Student: The target is the ribosomal processing cysteine protease Prp from Tissierellia.

Target sequence: MTDIYIFKKKDLYYGFEMDGHADFSKENDILCASLSILSMNTPNSIEKICSIDSKDLNLEVRDGYLKMMIDIEKFDETKIRDIQTIIKTFEVGIISLKEVYNKYIEIYYKEV

Starting antibody Fv: VH: EVQLVQSGGDLVQPGGSLRLSCAVSGFTISSYIMTWVRQAPGRGLEWVSLIKRSGGTNYADSVKGRFTISRDNSKNTLYLQMNSLRVEDTAVYYCARSSTPNPFDRSFAYWGQGTLVTVSS VL: DIQMTQSPSALSASVGDRVTITCQASQDIFFELNWYQQKPGKAPKLLIYDADKLQTGVPSRFSGGGSGTDFTFTISSLQPEDIATYYCHQYFSRVLTFGQGTKVELK

Structure prediction before any mutation:
């Protein structure tokens, strides 16, 4: 079971937390790879595309775990918009995976 | 009335195993986050592990690979299986429940009475 | 792991005094901090959650504040029953950690 928390306040996205891994079965191997790329590509894209300092991502990475949380109000409107788009792209990908792997993924929305 | 009743504390030798139980009543165990917190004699609180509503588990680095948190939903009981016990695992162990059913609530308003585990040669 | 450092480690105060305890996190934990009270031989009791929210049934003389790395816990007017050890507790990280505790004694 993989638990995914999307951090929001009003309509603004602040980040996400992904905790857990699928089993080593054939289905779970595909799910693991898909979750890994979707989750890691998000902070990487924010750092590379939005030119956000890695320290501002408040990133925690552990085996089977990833958390990113950004204090987005400290950035200008252009950066905020780009960060929103990238986090929403992650959300779209996770929702799509849940449609296929419903019993392995839970999605929660946490107000921050 | 919410109640958490603990059992299974004992004196064990280093390298031994022990299973703690936390029988709950007044709520459905799978609807809340459940946790274990320990306190060595004369020391502060130390988080040990938790089990989420989803059944996903988290562990402190000091116990990872040696301790297993689990629940039996049909018995409304939380467990902590402790293997490869060390002298530094000597503590009072508390079970606790999250304050609300909210799946990300990490505040713990309801606690068991505690049970002593002593690891000594 | 996120280190939580409480100050002071112990204090003595008189009934009616304002007591302030601080908790410092080794990194930004936003508002994800709770405060617990523990009396000898008893389980911890949740007083404050999410940095500044009062738990149901907890007297209003208890309050919390702060965000980021610096947090405060205040007893506006110390009562004899408030003699206990107080712990901050962060849940920002997957690995939850407590401060080392602050023992509050009656002067």
């Amino acid at each position: 079971m993989t638990d995914i928390y999307i951090f929001k306040k009003k309509d603004l996205y602040y980040g996400f937390e992904m905790d857990g891994h699928a089993d080593f079965s054939k289905e779970n191997d595909i799910l693991c790879a898909s979750l890994s790329i979707l989750s890691m590509n998000t902070p990487n894209s924010i750092e590379k595309i939005c030119s956000i300092d890695s320290k501002d991502l408040n990133l925690e990475v552990r085996d089977g775990y990833l958390k990113m949380m950004i204090d987005i109000e400290k950035f200008d409107e252009t950066k905020i918009r780009d960060i929103q788009t990238i986090i929403k792209t992650f959300e779209v990908g996770i929702i799509s995976l849940k449609e296929v792997y419903n019993k392995y993924i839970e999605i929660y929305y946490k107000e921050v | 009335e919410v109640q958490l009743v603990q059992s299974g504390g004992d004196l064990v030798q280093p390298g031994g195993s022990l299973r703690l139980s936390c029988a709950v009543s007044g709520f459905t165990i799978s609807s809340y986050i459940m946790t274990w917190v320990r306190q060595a004699p004369g020391r502060g609180l130390e988080w040990v592990s938790l089990i989420k509503r989803s059944g996903g588990t988290n562990y402190a680095d000091s116990v990872k690979g040696r301790f297993t948190i689990s629940r039996d939903n049909s018995k409304n009981t939380l467990y902590l299986q402790m293997n490869s016990l060390r002298v530094e695992d000597t503590a009072v162990y508390y079970c606790a429940r999250s304050s609300t059913p909210n799946p990300f609530d990490r505040s713990f308003a309801y606690w068991g009475q505690g049970t002593l585990v002593t690891v000594s040669s | 792991d996120i280190q939580m450092t409480q100050s002071p480690s112990a204090l003595s105060a008189s009934v009616g005094d304002r007591v302030t305890i601080t908790c410092q996190a080794s990194q930004d934990i936003f508002f994800e901090l709770n405060w617990y009270q523990q009396k000898p031989g008893k389980a911890p009791k949740l007083l404050i959650y999410d940095a500044d929210k009062l738990q149901t049934g907890v007297p209003s003389r208890f309050s919390g504040g702060g965000s980021g790395t610096d947090f405060t816990f205040t007893i506006s007017s110390l009562q004899p029953e408030d003699i206990a050890t107080y712990y901050c507790h962060q849940y920002f990280s997957r690995v939850l950690t407590f401060g080392q505790g602050t023992k509050v004694e009656l002067k």

Tutor: All structures and binding outcomes here come from computation, not measurement.

Student: The first design is L:F92L, with H: and L: marking the antibody's sequentially numbered chains and target residues unprefixed. In CDR-L3, L:F92 packs against K67 and M69 and makes a backbone hydrogen bond to K67. What happens?

Tutor: Predicted affinity falls sharply, and no reliable pose emerges. Leucine is still hydrophobic, so the site probably needs the broad, flat ring.

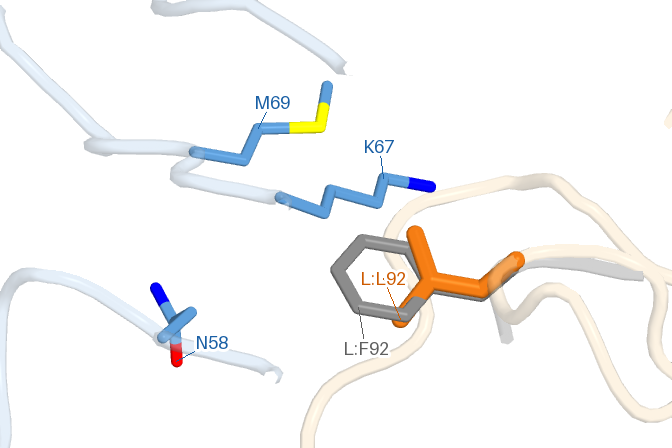
L:F92L overlaid on the parent's pose near N58, K67 and M69, with the old side chain gray, the new one orange and target residues blue. Throughout, dashed lines are the polar contacts of just the one model drawn; a bond that most other predictions lack is treated as absent in the text.

Student: Next are H:K52Q and L:F30Y. In CDR-H2, H:K52 forms salt bridges with D3 and D19; in CDR-L1, L:F30 lies against N58, M69 and D71.

Tutor: There is a steep fall in predicted affinity, and the pose is uncertain. Glutamine gives up the charge facing the aspartates, while tyrosine adds a hydroxyl that may not fit. Either could be responsible.

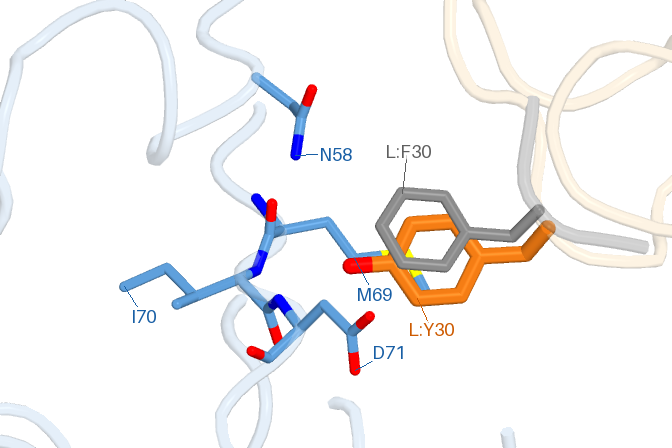
L:F30Y overlaid on the parent's pose beside N58, M69, I70 and D71.

Student: What about L:F30Y with L:R94Y? L:R94 pairs with D19, hydrogen-bonds to the D63 backbone and rests on Y65.

Tutor: Predicted affinity falls far, again without a trustworthy pose. L:F30Y is common to both pairs, which makes it suspect, but losing the arginine could also matter.

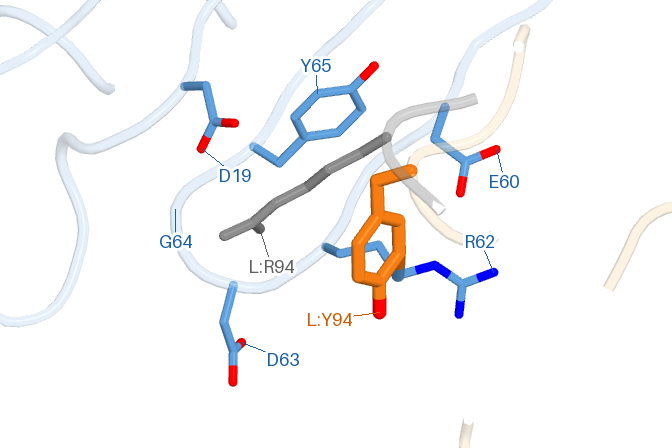
L:R94Y with D19, R62, D63 and Y65.

Student: And L:F92H, putting a different ring where phenylalanine meets K67 and M69?

Tutor: It brings a large fall in predicted affinity, and the antibody cannot be placed with confidence. Histidine is smaller and more polar, probably a poor cover for methionine and the lysine's carbon chain.

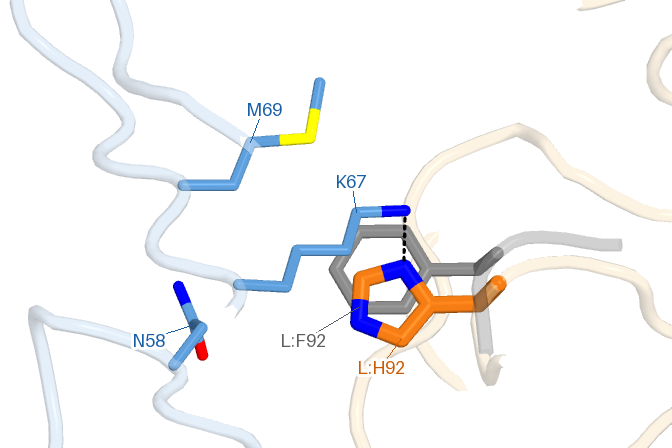
L:F92H near N58, K67 and M69.

Student: L:S93 hydrogen-bonds to E60. How does L:S93D fare?

Tutor: Predicted affinity falls heavily, leaving no dependable pose. Aspartate likely replaces a hydrogen-bond donor with a charge that repels E60.

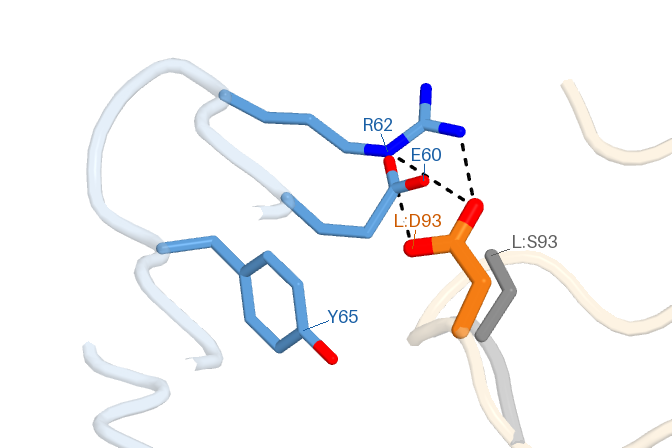
L:S93D beside E60, R62 and Y65.

Student: Now H:F104Y with L:V95D. In CDR-H3, H:F104 packs on Y5 and K110, while L:V95 touches R62.

Tutor: Predicted affinity rises, and this becomes the parent. H:Y104 keeps the ring's packing, and L:D95 adds a salt bridge to R62. L:R94 loses its bonds to D19 and D63 and now sits near the like charge of R62. The new bridge plausibly outweighs that, though neither change is tested alone.

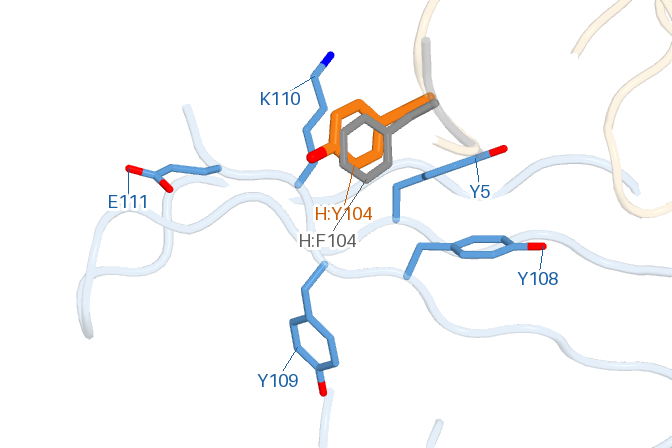
H:F104Y among Y5, Y108 and K110.

Student: L:E32, in CDR-L1, has salt bridges to K67 and K110. What does L:E32M do?

Tutor: It raises predicted affinity and is carried forward. L:M32 packs against M69, while H:Y104 gains packing on F7 and E17 and a hydrogen bond to E17. Exposed salt bridges often contribute little once the cost of shedding water is paid, so nonpolar packing and a better-seated tyrosine may be worth more.

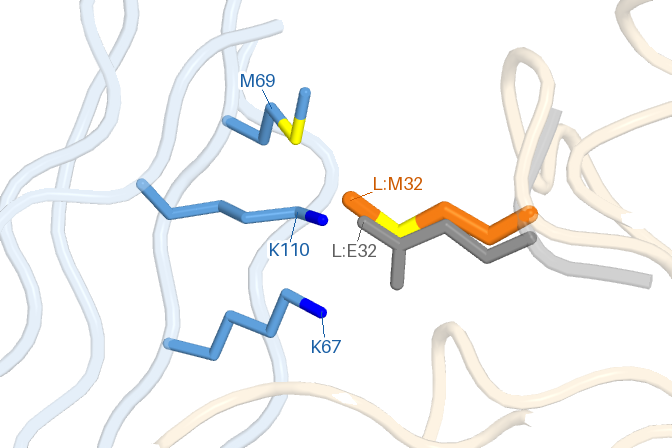
L:E32M with K67, M69 and K110.

Student: Then come H:P103L and L:F92M. H:P103 rests on Y108, and L:F92 still covers K67 and M69.

Tutor: Predicted affinity falls a long way. Both replacements keep those contacts, and H:L103 adds a backbone hydrogen bond to Y5, so the contacts don't explain it. The earlier changes at L:92 make the missing ring my guess.

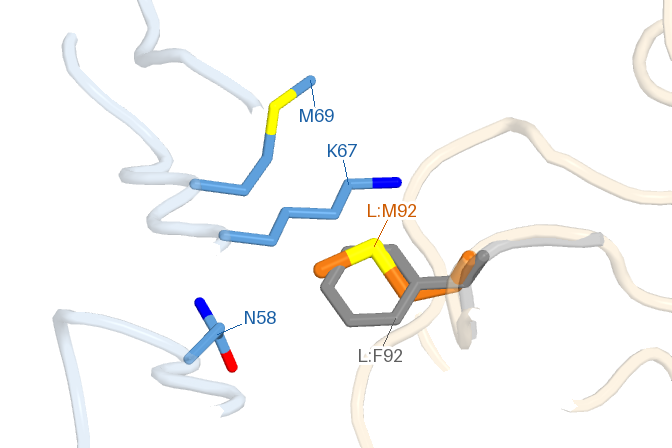
L:F92M near N58, K67 and M69.

Student: How about L:F30Y with L:F92I? In this parent L:F30 contacts N58, M69, I70 and D71, sharing M69 with L:F92.

Tutor: The fall in predicted affinity is severe, with no convincing pose. Branched isoleucine probably cannot mimic a ring, but the effect of the tyrosine cannot be separated from it.

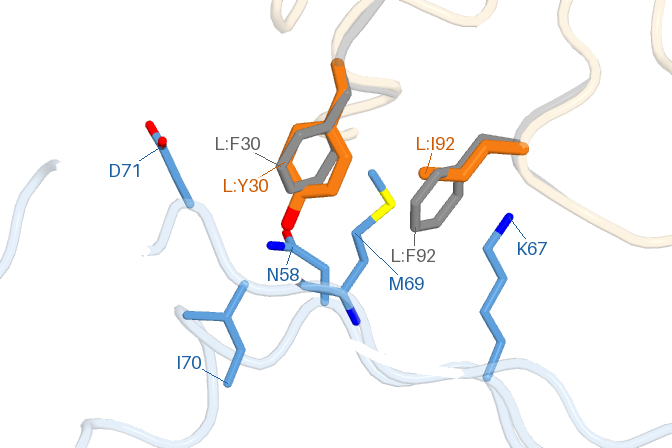
L:F92I and L:F30Y overlaid on the parent's pose around N58, K67, M69 and D71.

Student: Suppose the only change is H:P103A, at the contact with Y108?

Tutor: Predicted affinity holds level, and the parent stays. Alanine still packs on Y108, suggesting that a small nonpolar side chain is enough.

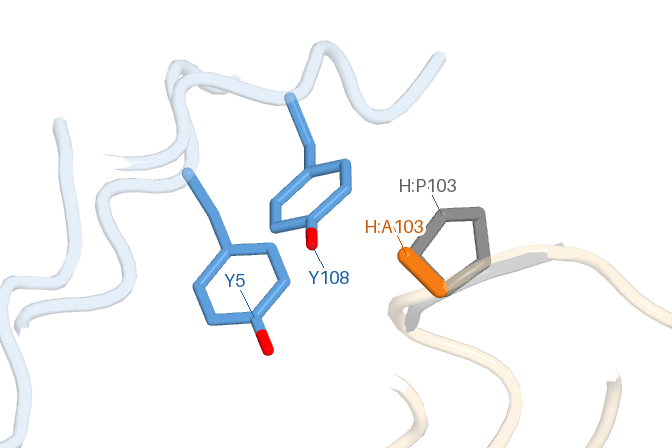
H:P103A beside Y5 and Y108.

Student: Next, H:Y104G with L:F92W, at the K67 and M69 contact. H:Y104 packs on Y5, F7, E17 and K110 and hydrogen-bonds to E17 and K67.

Tutor: Predicted affinity falls steeply. Tryptophan keeps the old contacts and extends to N58 and E60, and H:P103 gains a backbone bond to Y5, but glycine only grazes Y5 and K110. Emptying the tyrosine's site is the likelier cause, although tryptophan may contribute.

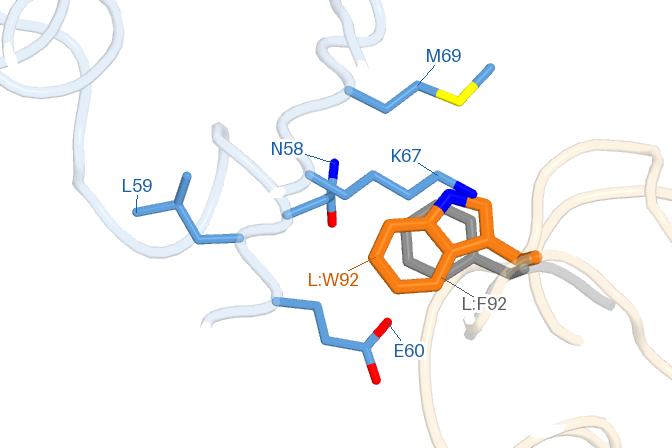
L:F92W with N58, E60, K67 and M69.

Student: What of H:N102E and L:D28N? H:N102 has no lasting contact with the target, and L:D28 just brushes N58.

Tutor: Predicted affinity rises, making this the parent. H:E102 still has no stable partner and L:N28 still only brushes N58, so the contacts explain neither the gain nor which change brings it.

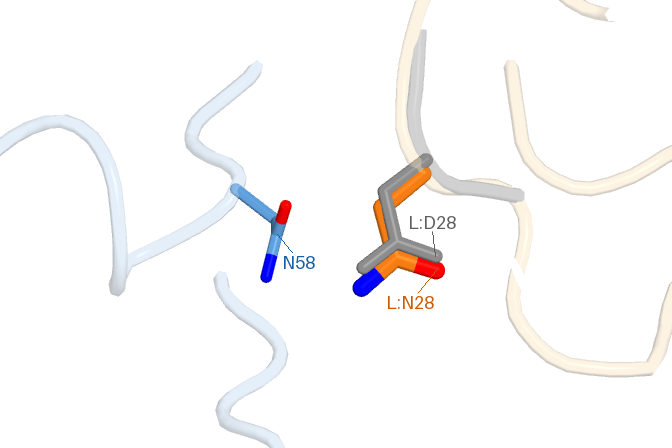
L:D28N next to N58.

Student: L:F31 packs on V112, the target's last residue. What follows from L:F31D?

Tutor: Predicted affinity is essentially unchanged, so the parent is kept. Aspartate makes no consistent contact, which suggests that packing on this probably mobile chain end is worth little.

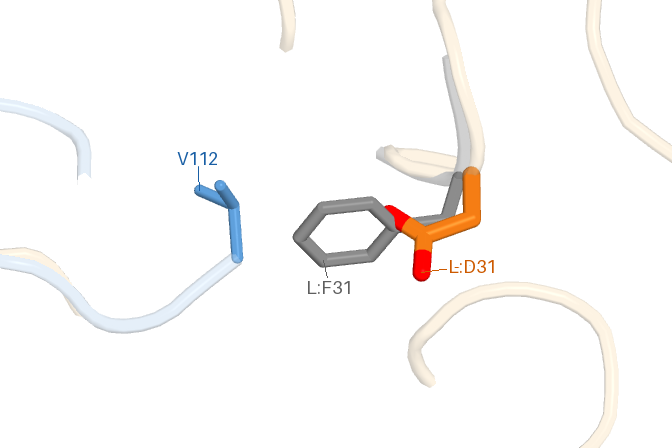
L:F31D near V112.

Student: And H:K52R with L:F92Y? The lysine bridges D3 and D19, and the phenylalanine lies over K67 and M69.

Tutor: Predicted affinity stays about the same, as does the parent. Arginine keeps the salt bridges and packs on D19. Tyrosine keeps the ring's contacts, packs on N58 and hydrogen-bonds to its backbone. Preserving charge and ring shape seems sufficient, though opposing effects could cancel.

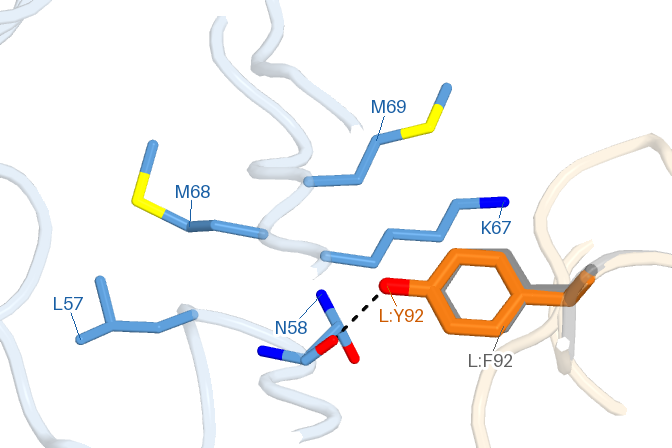
L:F92Y with N58, K67 and M69.

Student: Now H:G56S and L:M32Q. H:G56, in CDR-H2, hardly reaches D3, and L:M32 packs on M69.

Tutor: Here predicted affinity falls. Serine hydrogen-bonds to D3 and glutamine to K67, but the packing of L:32 on M69 is gone. As with glutamate, a polar side chain may suit that spot less than methionine, though replacing glycine could also strain its loop.

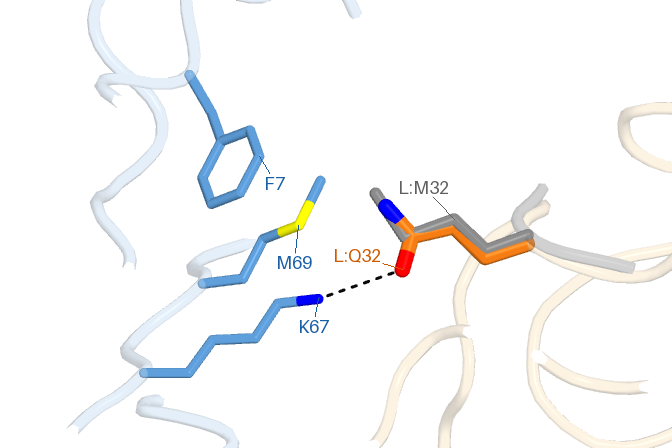
L:M32Q among F7, K67 and M69.

Student: What about H:S54N with L:Y91D? H:S54 hydrogen-bonds to D3, and L:Y91 lightly touches K67 and K110.

Tutor: The pair lowers predicted affinity. Asparagine bonds to D3 and E106, aspartate finds no steady partner, and H:R106 ends up near the like charge of K67. Perhaps L:Y91 supports the surrounding loops, but its effect is not isolated.

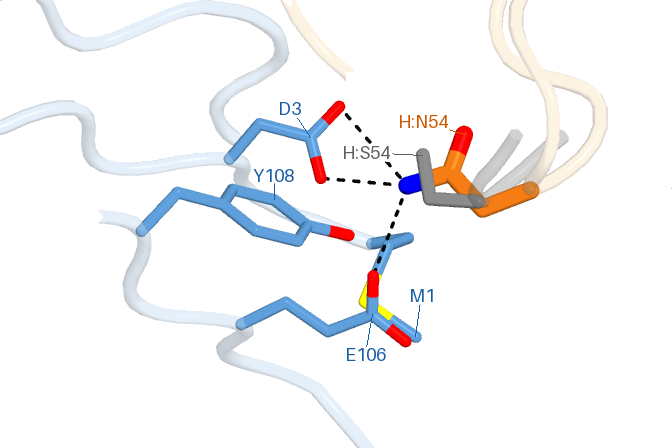
H:S54N with M1, D3, E106 and Y108.

Student: Then L:F30S with L:F92Y, changing the ring that spans N58, M69, I70 and D71 and the one on K67 and M69?

Tutor: Predicted affinity falls sharply. L:Y92 makes the same contacts as in its earlier pairing, and L:N28 now packs on N58, but serine scarcely reaches M69 and L:S93 loses its bond to E60. Since the tyrosine is tolerated alongside H:K52R, losing the L:F30 ring is the probable cause.

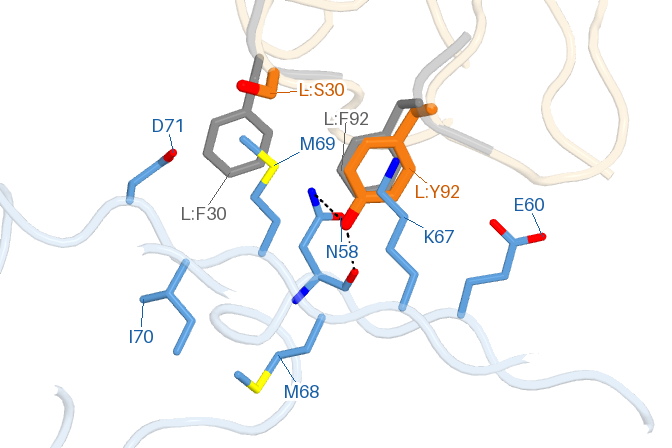
L:F30S and L:F92Y around N58, E60, K67, M69 and D71.

Student: And H:R106D with L:F30L? H:R106, in CDR-H3, skims Y5 and E17, while L:F30 covers N58 and M69 through D71.

Tutor: A large fall in predicted affinity follows, and the pose is unresolved. Leucine may cover too little of that patch, or aspartate may repel E17.

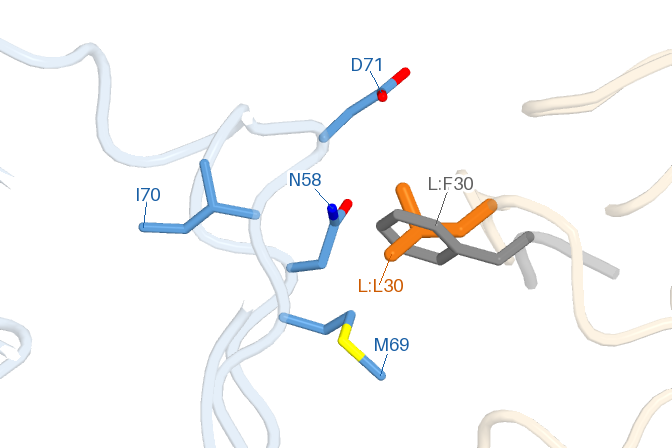
L:F30L beside N58, M69, I70 and D71.

Student: Which design is best overall?

Tutor: The one carrying H:N102E, H:F104Y, L:D28N, L:E32M and L:V95D. Its predicted affinity is far above the start's, and its modelled interface is confident.

Final sequence: VH: EVQLVQSGGDLVQPGGSLRLSCAVSGFTISSYIMTWVRQAPGRGLEWVSLIKRSGGTNYADSVKGRFTISRDNSKNTLYLQMNSLRVEDTAVYYCARSSTPEPYDRSFAYWGQGTLVTVSS VL: DIQMTQSPSALSASVGDRVTITCQASQNIFFMLNWYQQKPGKAPKLLIYDADKLQTGVPSRFSGGGSGTDFTFTISSLQPEDIATYYCHQYFSRDLTFGQGTKVELK

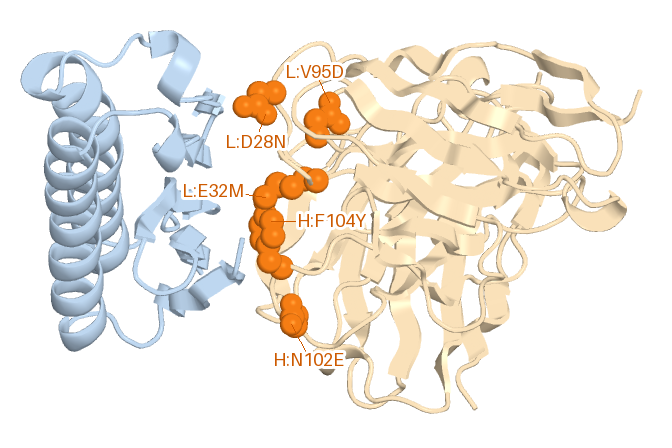
The final complex, with the target pale blue, the antibody pale orange and the changed side chains as orange spheres.

Student: So what does this target want from a binder?

Tutor: The predictions favor nonpolar cover around M69, from phenylalanine at L:30, methionine at L:32 and phenylalanine, or perhaps tyrosine, at L:92. They also favor tyrosine at H:104, lying among Y5, F7, E17 and K110. Around that core, the best design offers a positive charge at H:52 for D3 and D19, hydrogen bonds from H:S54 and H:N58 to those aspartates, serine at L:93 for E60, and acidic L:D95, L:D1 and H:D61 for R62. L:R94 packs on R62 and Y65. There seems to be some freedom at L:31 and H:103.

The predictions argue against leucine or histidine at L:92 and against an acid facing E60. Every design that replaces L:F30 or removes the ring at H:104 also fares much worse, though always with another change present. Added hydrogen bonds do not reliably raise predicted affinity, especially when they come at the cost of packing.